The target is an Imm74 family immunity protein from Gammaproteobacteria.

Target sequence: MKITGTNSYIILDDDGRKIKVEGEMVIGGFIADIKSIKNFEPPYKKEELTEETKREYIDKTIKKTVGTYMEIKFE

Starting nanobody (VHH), numbered sequentially along the chain: QVQLQESGGGLVQAGGSLRLSCAASGRTFSIQQMGWFRQAPGKEREFVATIIRSLGTPYYTDSVKGRFTISRDNAKNTVYLQMNSLKPDDTAVYYCAASLEIPFDGGLGEDADYWGQGTQVTVSS

In silico complex, binder last:
Amino acid sequence: MKITGTNSYIILDDDGRKIKVEGEMVIGGFIADIKSIKNFEPPYKKEELTEETKREYIDKTIKKTVGTYMEIKFE
Amino acid sequence: QVQLQESGGGLVQAGGSLRLSCAASGRTFSIQQMGWFRQAPGKEREFVATIIRSLGTPYYTDSVKGRFTISRDNAKNTVYLQMNSLKPDDTAVYYCAASLEIPFDGGLGEDADYWGQGTQVTVSS
């Protein structure tokens, strides 16, 4: 999983299937807003983003960033 | 677009110091992260230091920790690399890099959107 973004959002990229999550950059990381997760980004916008897939993306993101200088938390 | 111009390179004796500058011009308001990479002859380009524009949080490769300091001047769209206690192994072309995105996954900015032309740093023994 590749994770990029700005001070106001992150992009969670799992093999080209991307979701955008809004939030706020803070010292030591990013606080992501779970309610901001809607759809896959183009070109996969028509693919259903199930609650199971959403949880999978969240779990991968937390696992990859815990203990790093850019920890991501979901609220 | 964004253009990056490095300056401050040169020849210095081992144990000496240099300060590199990288000035960004153009559409600089979108820059989220700036950093320094270096490439020695016959070697791959390697990460040196990065700084996140909004927080000013620096990150360094292990071989330069305690010797190099990255800093920023957001009003001038400029980042600096203060290099102290220079060693012959620090000899390289130093490249400035700027990214429109932050690598939240522990990436070092190697996929930066914009690169400078480089400035030579030579440390003699």
């Amino acid at each position: 999983m590749k994770i990029t973004g700005t001070n106001s959002y992150i992009i969670l990229d799992d093999d080209g299937r991307k979701i955008k999550v809004e939030g706020e950059m803070v010292i030591g990381g990013f606080i992501a807003d779970i309610k901001s997760i809607k759809n896959f980004e183009p070109p996969y916008k028509k693919e259903e983003l199930t609650e199971e897939t959403k949880r999978e993306y969240i779990d991968k993101t937390i696992k990859k960033t815990v203990g790093t200088y850019m920890e991501i938390k979901f609220e | 677009q964004v253009q990056l111009q490095e300056s401050g390179g040169g020849l210095v004796q081992a144990g000496g110091s240099l300060r590199l500058s990288c000035a960004a011009s153009g559409r600089t308001f979108s820059i989220q992260q700036m950093g320094w990479f270096r490439q020695a002859p016959g070697k791959e380009r390697e990460f040196v230091a990065t700084i996140i524009r909004s927080l000013g949080t620096p990150y360094y490769t292990d071989s330069v920790k305690g010797r190099f300091t990255i800093s920023r001047d957001n009003a001038k769209n400029t980042v600096y690399l203060q290099m102290n206690s220079l060693k012959p192994d620090d000899t390289a072309v130093y490249y400035c890099a700027a990214s429109l995105e932050i690598p939240f996954d522990g990436g070092l900015g190697e996929d930066a959107d914009y690169w400078g032309q480089g400035t030579q740093v030579t440390v003699s023994s």

All structures here were modeled, so every effect on binding is a prediction rather than a measurement.

## Mutant 1: Q32H

Q32H was predicted to leave binding about unchanged. In the binder's CDR1, histidine lay against target Thr6 as glutamine had, while binder Leu55 lost contact with target Ile27. Gln32 stayed.

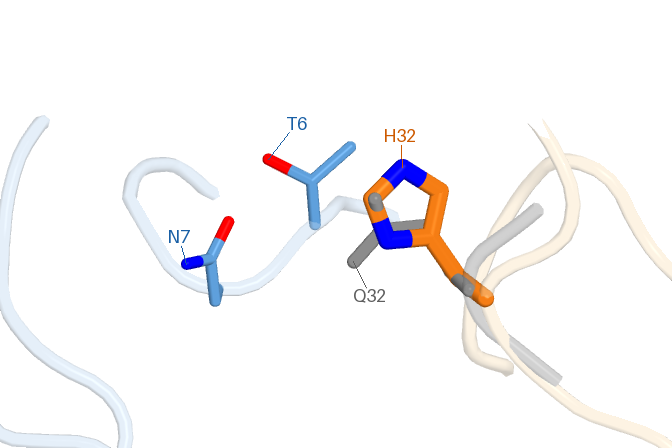
Q32H beside target Thr6 and Asn7, with the old side chain gray, the new one orange and target residues blue. In every panel, a dashed line is a polar contact in that particular model; the text counts only contacts that most of the models share.

## Mutant 2: D105L

Predicted affinity decreased after D105L, relative to the starting design. The binder's Asp105, in CDR3, had rested against target Lys2, Ile3 and Lys64, hydrogen bonding to the Ile3 backbone through both its main chain and its side chain. The mutant could not be placed reliably, but leucine plausibly suited two lysines less well than a carboxylate did.

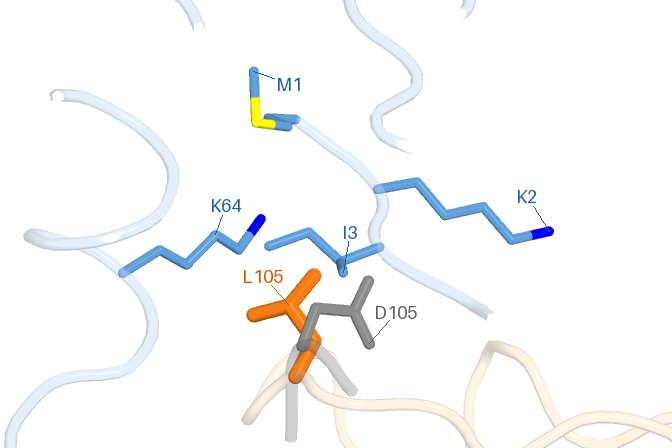
D105L with target Met1, Lys2, Ile3 and Lys64.

## Mutant 3: D105E

Against the starting design, D105E lost on predicted affinity. Glutamate kept the charge and added just one methylene, yet gave no dependable pose. This suggested that the site needed aspartate's short reach, and that charge alone was not enough.

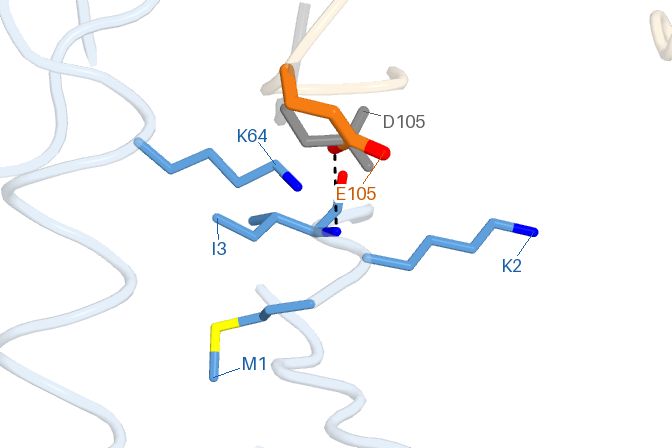
D105E with target Met1, Lys2, Ile3 and Lys64.

## Mutant 4: P103A

With P103A, modeled binding held steady. Proline had only grazed target Ile3 and Tyr69, and alanine grazed Ile3, so the ring seemed dispensable. Contacts lost elsewhere, including the main-chain hydrogen bond between binder Asp105 and target Ile3, carried no evident cost. The starting design was retained.

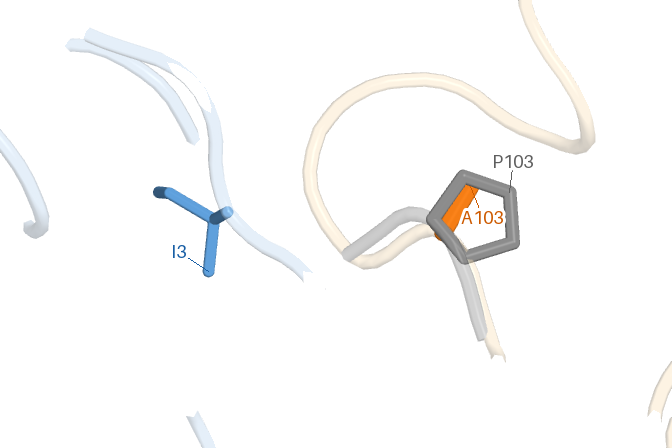
P103A beside target Ile3.

## Mutant 5: L100Y/F104H/G106F

L100Y/F104H/G106F was predicted to compromise binding, and yielded no trustworthy pose. Binder Leu100 and Gly106 had been peripheral, but Phe104 had filled a largely hydrophobic pocket that included target Ile3, Ile10, Met25, Phe30, Met70 and Ile72. A smaller, polar histidine there was the likeliest culprit, although its effect was not isolated.

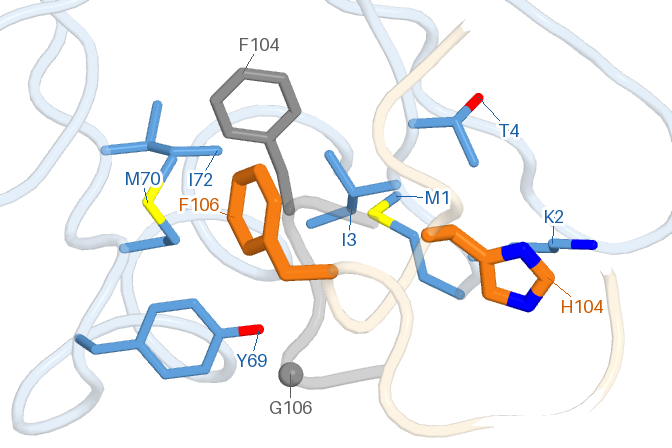
F104H and G106F laid onto the earlier design's pose, near target Ile3, Tyr69, Met70 and Ile72.

## Mutant 6: S54W/L55M/F104M

Computed affinity was maintained after S54W/L55M/F104M. Binder Met104 reached most of the same pocket, though it lost target Ile72, Thr6 and the main-chain bond to Ile3. In CDR2, Trp54 met target Asn7, and Met55 kept target Met25 but not Ile27. Binder Asp105 gained a salt bridge to target Lys64. Gains and losses may have canceled, and nothing was carried forward.

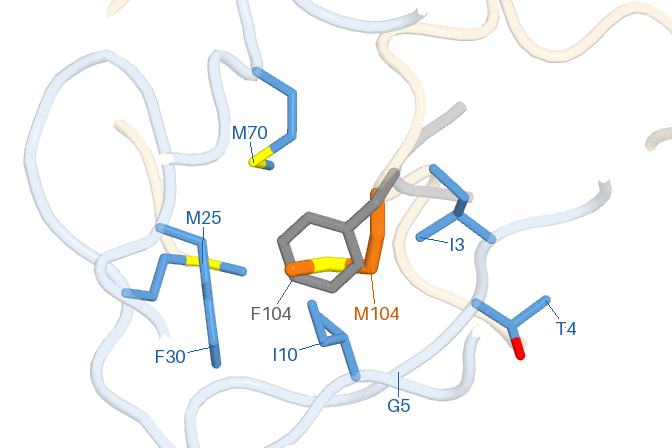
F104M among target Ile3, Ile10, Met25, Phe30 and Met70.

## Mutant 7: P58T

P58T won on predicted affinity and became the best design so far. Neither residue made steady contact with the target. Binder Ser54 replaced Ile52 against target Met25, while binder Gln32 left target Thr6 and binder Ile102 lost its main-chain bond to target Gly5. These contacts did not explain the gain; removing proline may have let CDR2 settle differently.

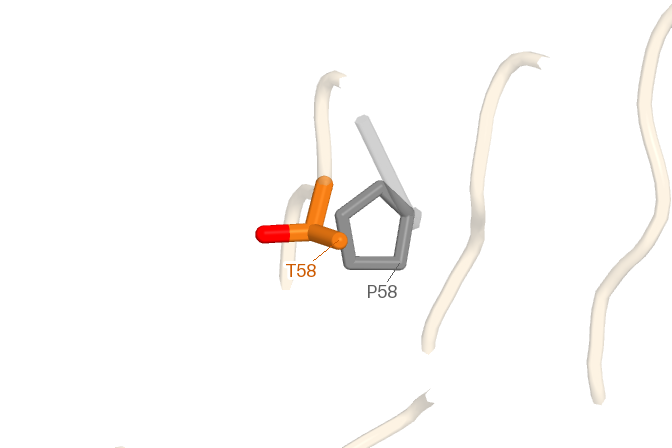
P58T, with no target residue close enough to be drawn.

## Mutant 8: S54Y/Y59W/P103W

With S54Y/Y59W/P103W added to the P58T design, predicted binding stayed level. Binder Tyr54 touched target Asn7 as well as Met25, and binder Trp59 remained against target Tyr69. Binder Trp103 reached target Lys2 and Thr4, and its backbone bonded to Tyr69, while binder Gly107 lost its own bond to that tyrosine. The extra aromatic surface brought no clear benefit and was not kept.

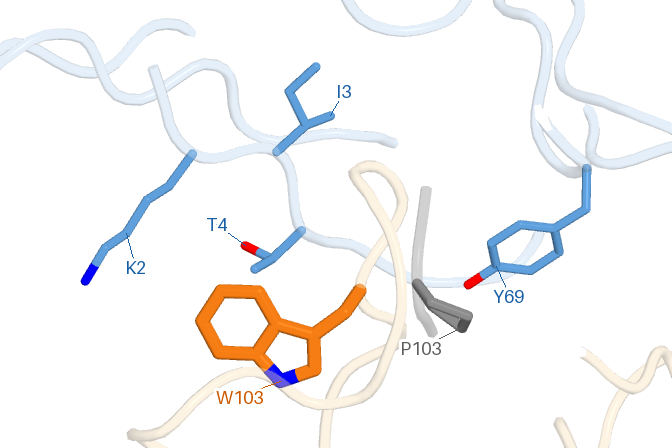
P103W with target Lys2, Ile3, Thr4 and Tyr69.

## Mutant 9: I102V/P103R/G107P

I102V/P103R/G107P was predicted to improve binding greatly, and all three mutations were carried forward with P58T. Binder Val102 gave up target Thr6, kept Met25 and restored the main-chain bond to Gly5. Binder Arg103 and Pro107 only brushed the target, and the backbone bond between position 107 and target Tyr69 disappeared.

In CDR2, Ile52 gained target Met25 and Met70, and Thr57 gained target Tyr69. A smaller valine and a stiffening proline may have shaped CDR3 so that both loops seated better, but no single mutation could be credited.

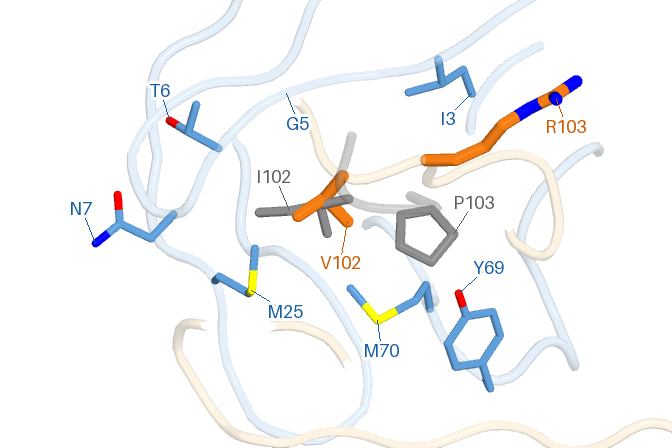
I102V and P103R near target Ile3, Gly5, Met25 and Tyr69.

## Mutant 10: F104Y

Predicted affinity increased further with F104Y, which gave the new best design so far. Tyrosine kept most of the pocket contacts and the main-chain bond to target Ile3, and added a hydrogen bond to the backbone of target Thr6. It lost target Met25, which binder Ser54 regained. The hydroxyl probably helped by satisfying a polar group at the edge of an otherwise greasy pocket.

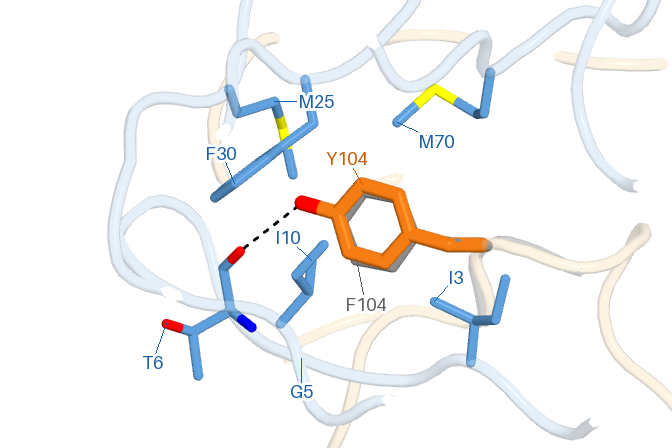
F104Y among target Ile3, Thr6, Ile10, Met25, Phe30 and Met70.

## Mutant 11: T57P/R103E/G106L

Against the best design so far, T57P/R103E/G106L lost heavily on predicted affinity. Binder position 57 traded target Tyr69 for Met70, the backbone of binder Glu103 bonded to that tyrosine, and binder Leu106 only skimmed it. These modest shifts did not account for the loss. Adding a proline and removing a glycine could have strained the loops.

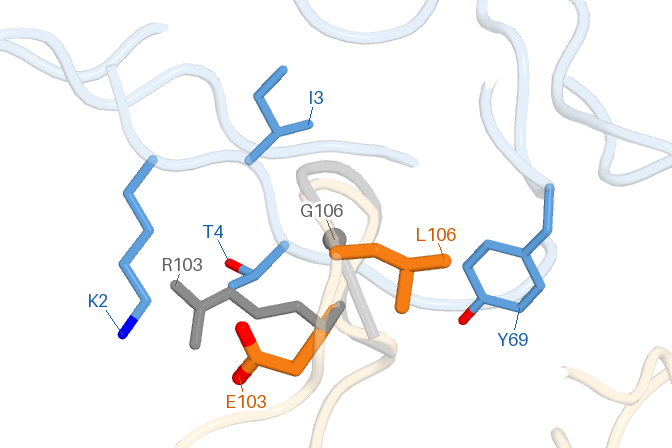
R103E and G106L near target Lys2, Ile3, Thr4 and Tyr69.

## Mutant 12: R103A

With R103A, modeled binding was about the same. Alanine, like arginine, made only glancing contact with target Ile3 and Tyr69, and binder Asp105 lost its side-chain bond to Ile3 without apparent penalty. Arg103 stayed, though its side chain now seemed an unlikely source of the gain in mutant 9.

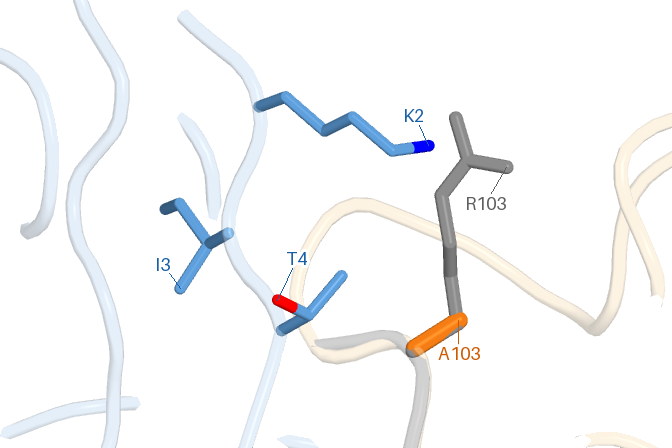
R103A near target Lys2, Ile3 and Thr4.

## Mutant 13: L55E/E101D/P107F

L55E/E101D/P107F was predicted to compromise binding severely. Binder Leu55 had covered target Met25, Val26 and Ile27, whereas glutamate kept only Met25. The shorter binder Asp101 lost the hydrogen bond to target Thr4, and binder Phe107 hardly engaged target Tyr69. Binder Arg103 also approached the like charge of target Lys2. A carboxylate on a hydrophobic patch was one plausible cause among several, and new backbone bonds to Tyr69 did not compensate.

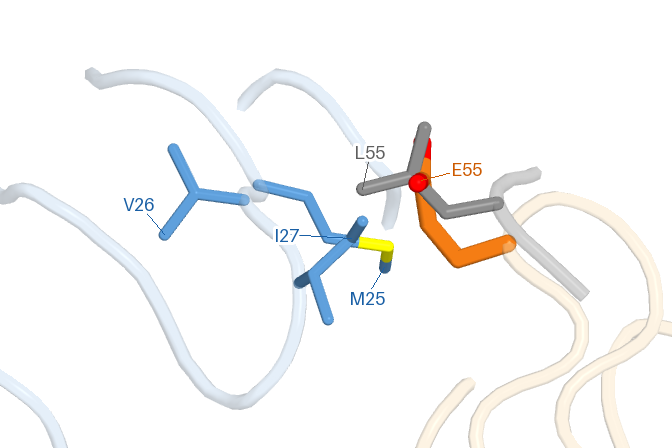
L55E beside target Met25, Val26 and Ile27.

## Mutant 14: V102L/R103S/D105L

Computed affinity fell sharply after V102L/R103S/D105L, and no convincing complex emerged. Binder Val102 and Asp105 had held the target backbone at Gly5 and Ile3, respectively. Since D105L had been harmful alone and position 103 had tolerated alanine, losing the aspartate was the leading suspect, although Leu102 may have contributed.

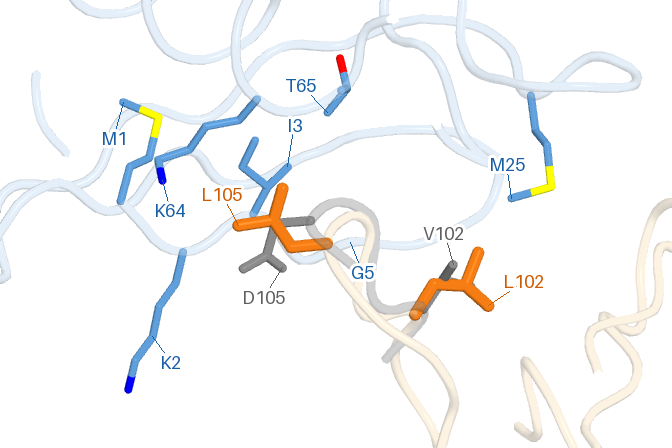
D105L and V102L near target Lys2, Ile3, Gly5, Met25 and Lys64.

## Mutant 15: Y59I/E101H/D105W

Y59I/E101H/D105W trailed the best design so far by a wide margin in predicted affinity. The replaced residues had engaged target Tyr69, Thr4 and the site between Lys2 and Lys64, respectively. The new pose was too uncertain to interpret, but tryptophan seemed a poor match for a position that had not accepted even glutamate.

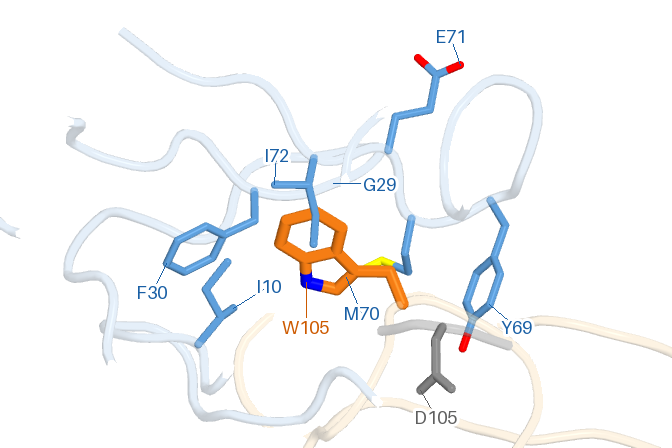
D105W laid onto the earlier design's pose, near target Ile10, Phe30, Tyr69, Met70 and Ile72.

## Mutant 16: L100K

With L100K, predicted binding held steady. Neither side chain made lasting contact with the target, which probably explained why a charge was tolerated. The binder kept Leu100.

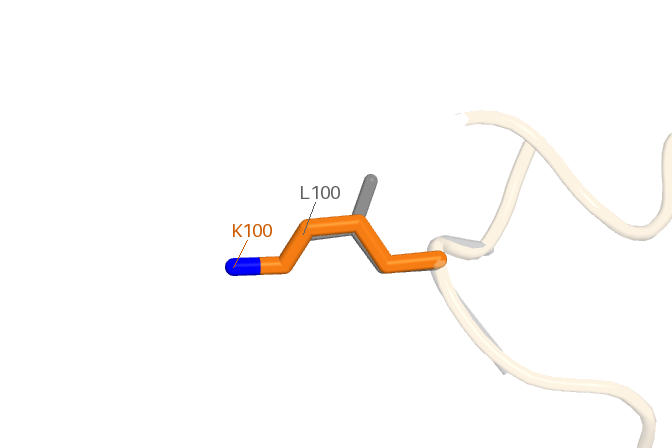
L100K, with no target residue near enough to be drawn.

## Mutant 17: Y104A/G106N/D111E

Y104A/G106N/D111E was predicted to weaken binding drastically, and the mutant could not be positioned with confidence. Alanine removed the ring that had filled the hydrophobic pocket, probably the main damage. However, binder Asp111 had formed a salt bridge with target Lys2, and binder Gly106 may have helped the loop turn, so the blame could not be apportioned.

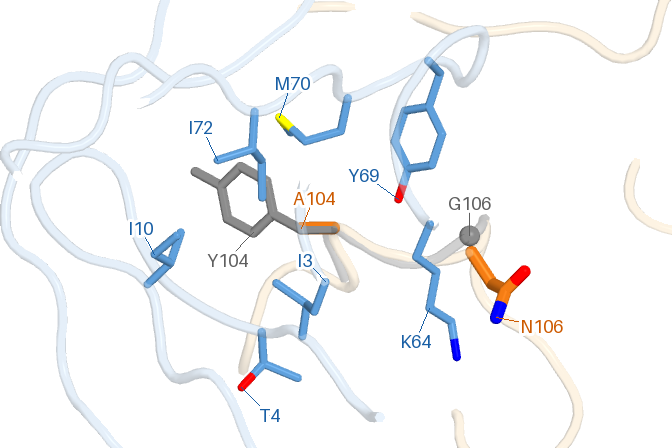
Y104A and G106N near target Ile3, Ile10, Tyr69, Met70 and Ile72.

## Mutant 18: Y59I

Predicted affinity decreased with Y59I, relative to the best design so far. Isoleucine still touched target Tyr69, but that residue lost its hydrogen bond with binder Gln33 and its contact with binder Thr57. The aromatic ring at position 59 may have organized this cluster, consistent with tryptophan being tolerated within mutant 8.

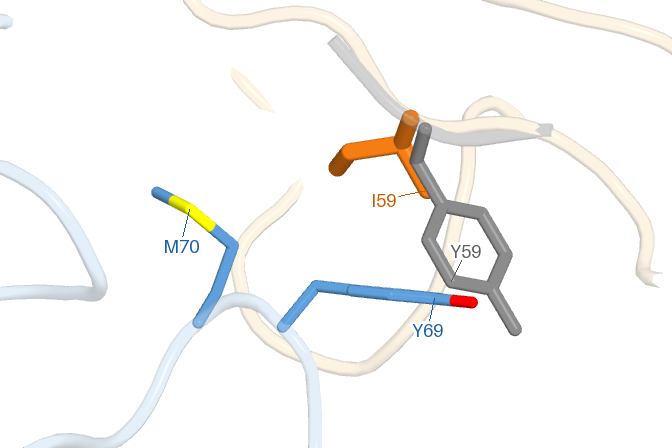
Y59I beside target Tyr69 and Met70.

## What the predictions favored

The best design overall was mutant 10, which carried P58T/I102V/P103R/F104Y/G107P. Its interface was modeled with confidence, and it was predicted to bind far better than the starting nanobody.

Final sequence: QVQLQESGGGLVQAGGSLRLSCAASGRTFSIQQMGWFRQAPGKEREFVATIIRSLGTTYYTDSVKGRFTISRDNAKNTVYLQMNSLKPDDTAVYYCAASLEVRYDGPLGEDADYWGQGTQVTVSS

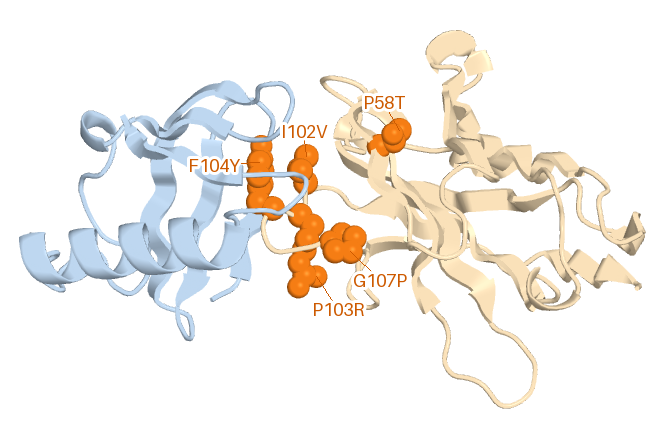
The whole final complex, with the target pale blue, the binder pale orange and side chains that differ from the start as orange spheres.

The predictions favored a CDR3 anchored by a large, mostly hydrophobic side chain at position 104. Tyrosine did best, filling the target's pocket while bonding to its Thr6 backbone. Around it, the preferred binder had a short acidic Asp105 near target Lys2 and Lys64, a compact Val102 along target Gly5, Glu101 reaching target Thr4, and Asp111 paired with target Lys2. In CDR2, it placed hydrophobic Ile52 and Leu55 on the patch around target Met25, and aromatic Tyr59 with Thr57 against target Tyr69. Binder Thr58, and possibly Pro107, appeared to help indirectly.

The predictions argued against replacing binder Asp105 or putting isoleucine at 59. Less directly, through combined mutations, they disfavored alanine or histidine at 104, an acidic residue at 55, and substitutions at Gly106. Binder positions 32, 100 and 103 tolerated the single mutations tried but offered no predicted gain.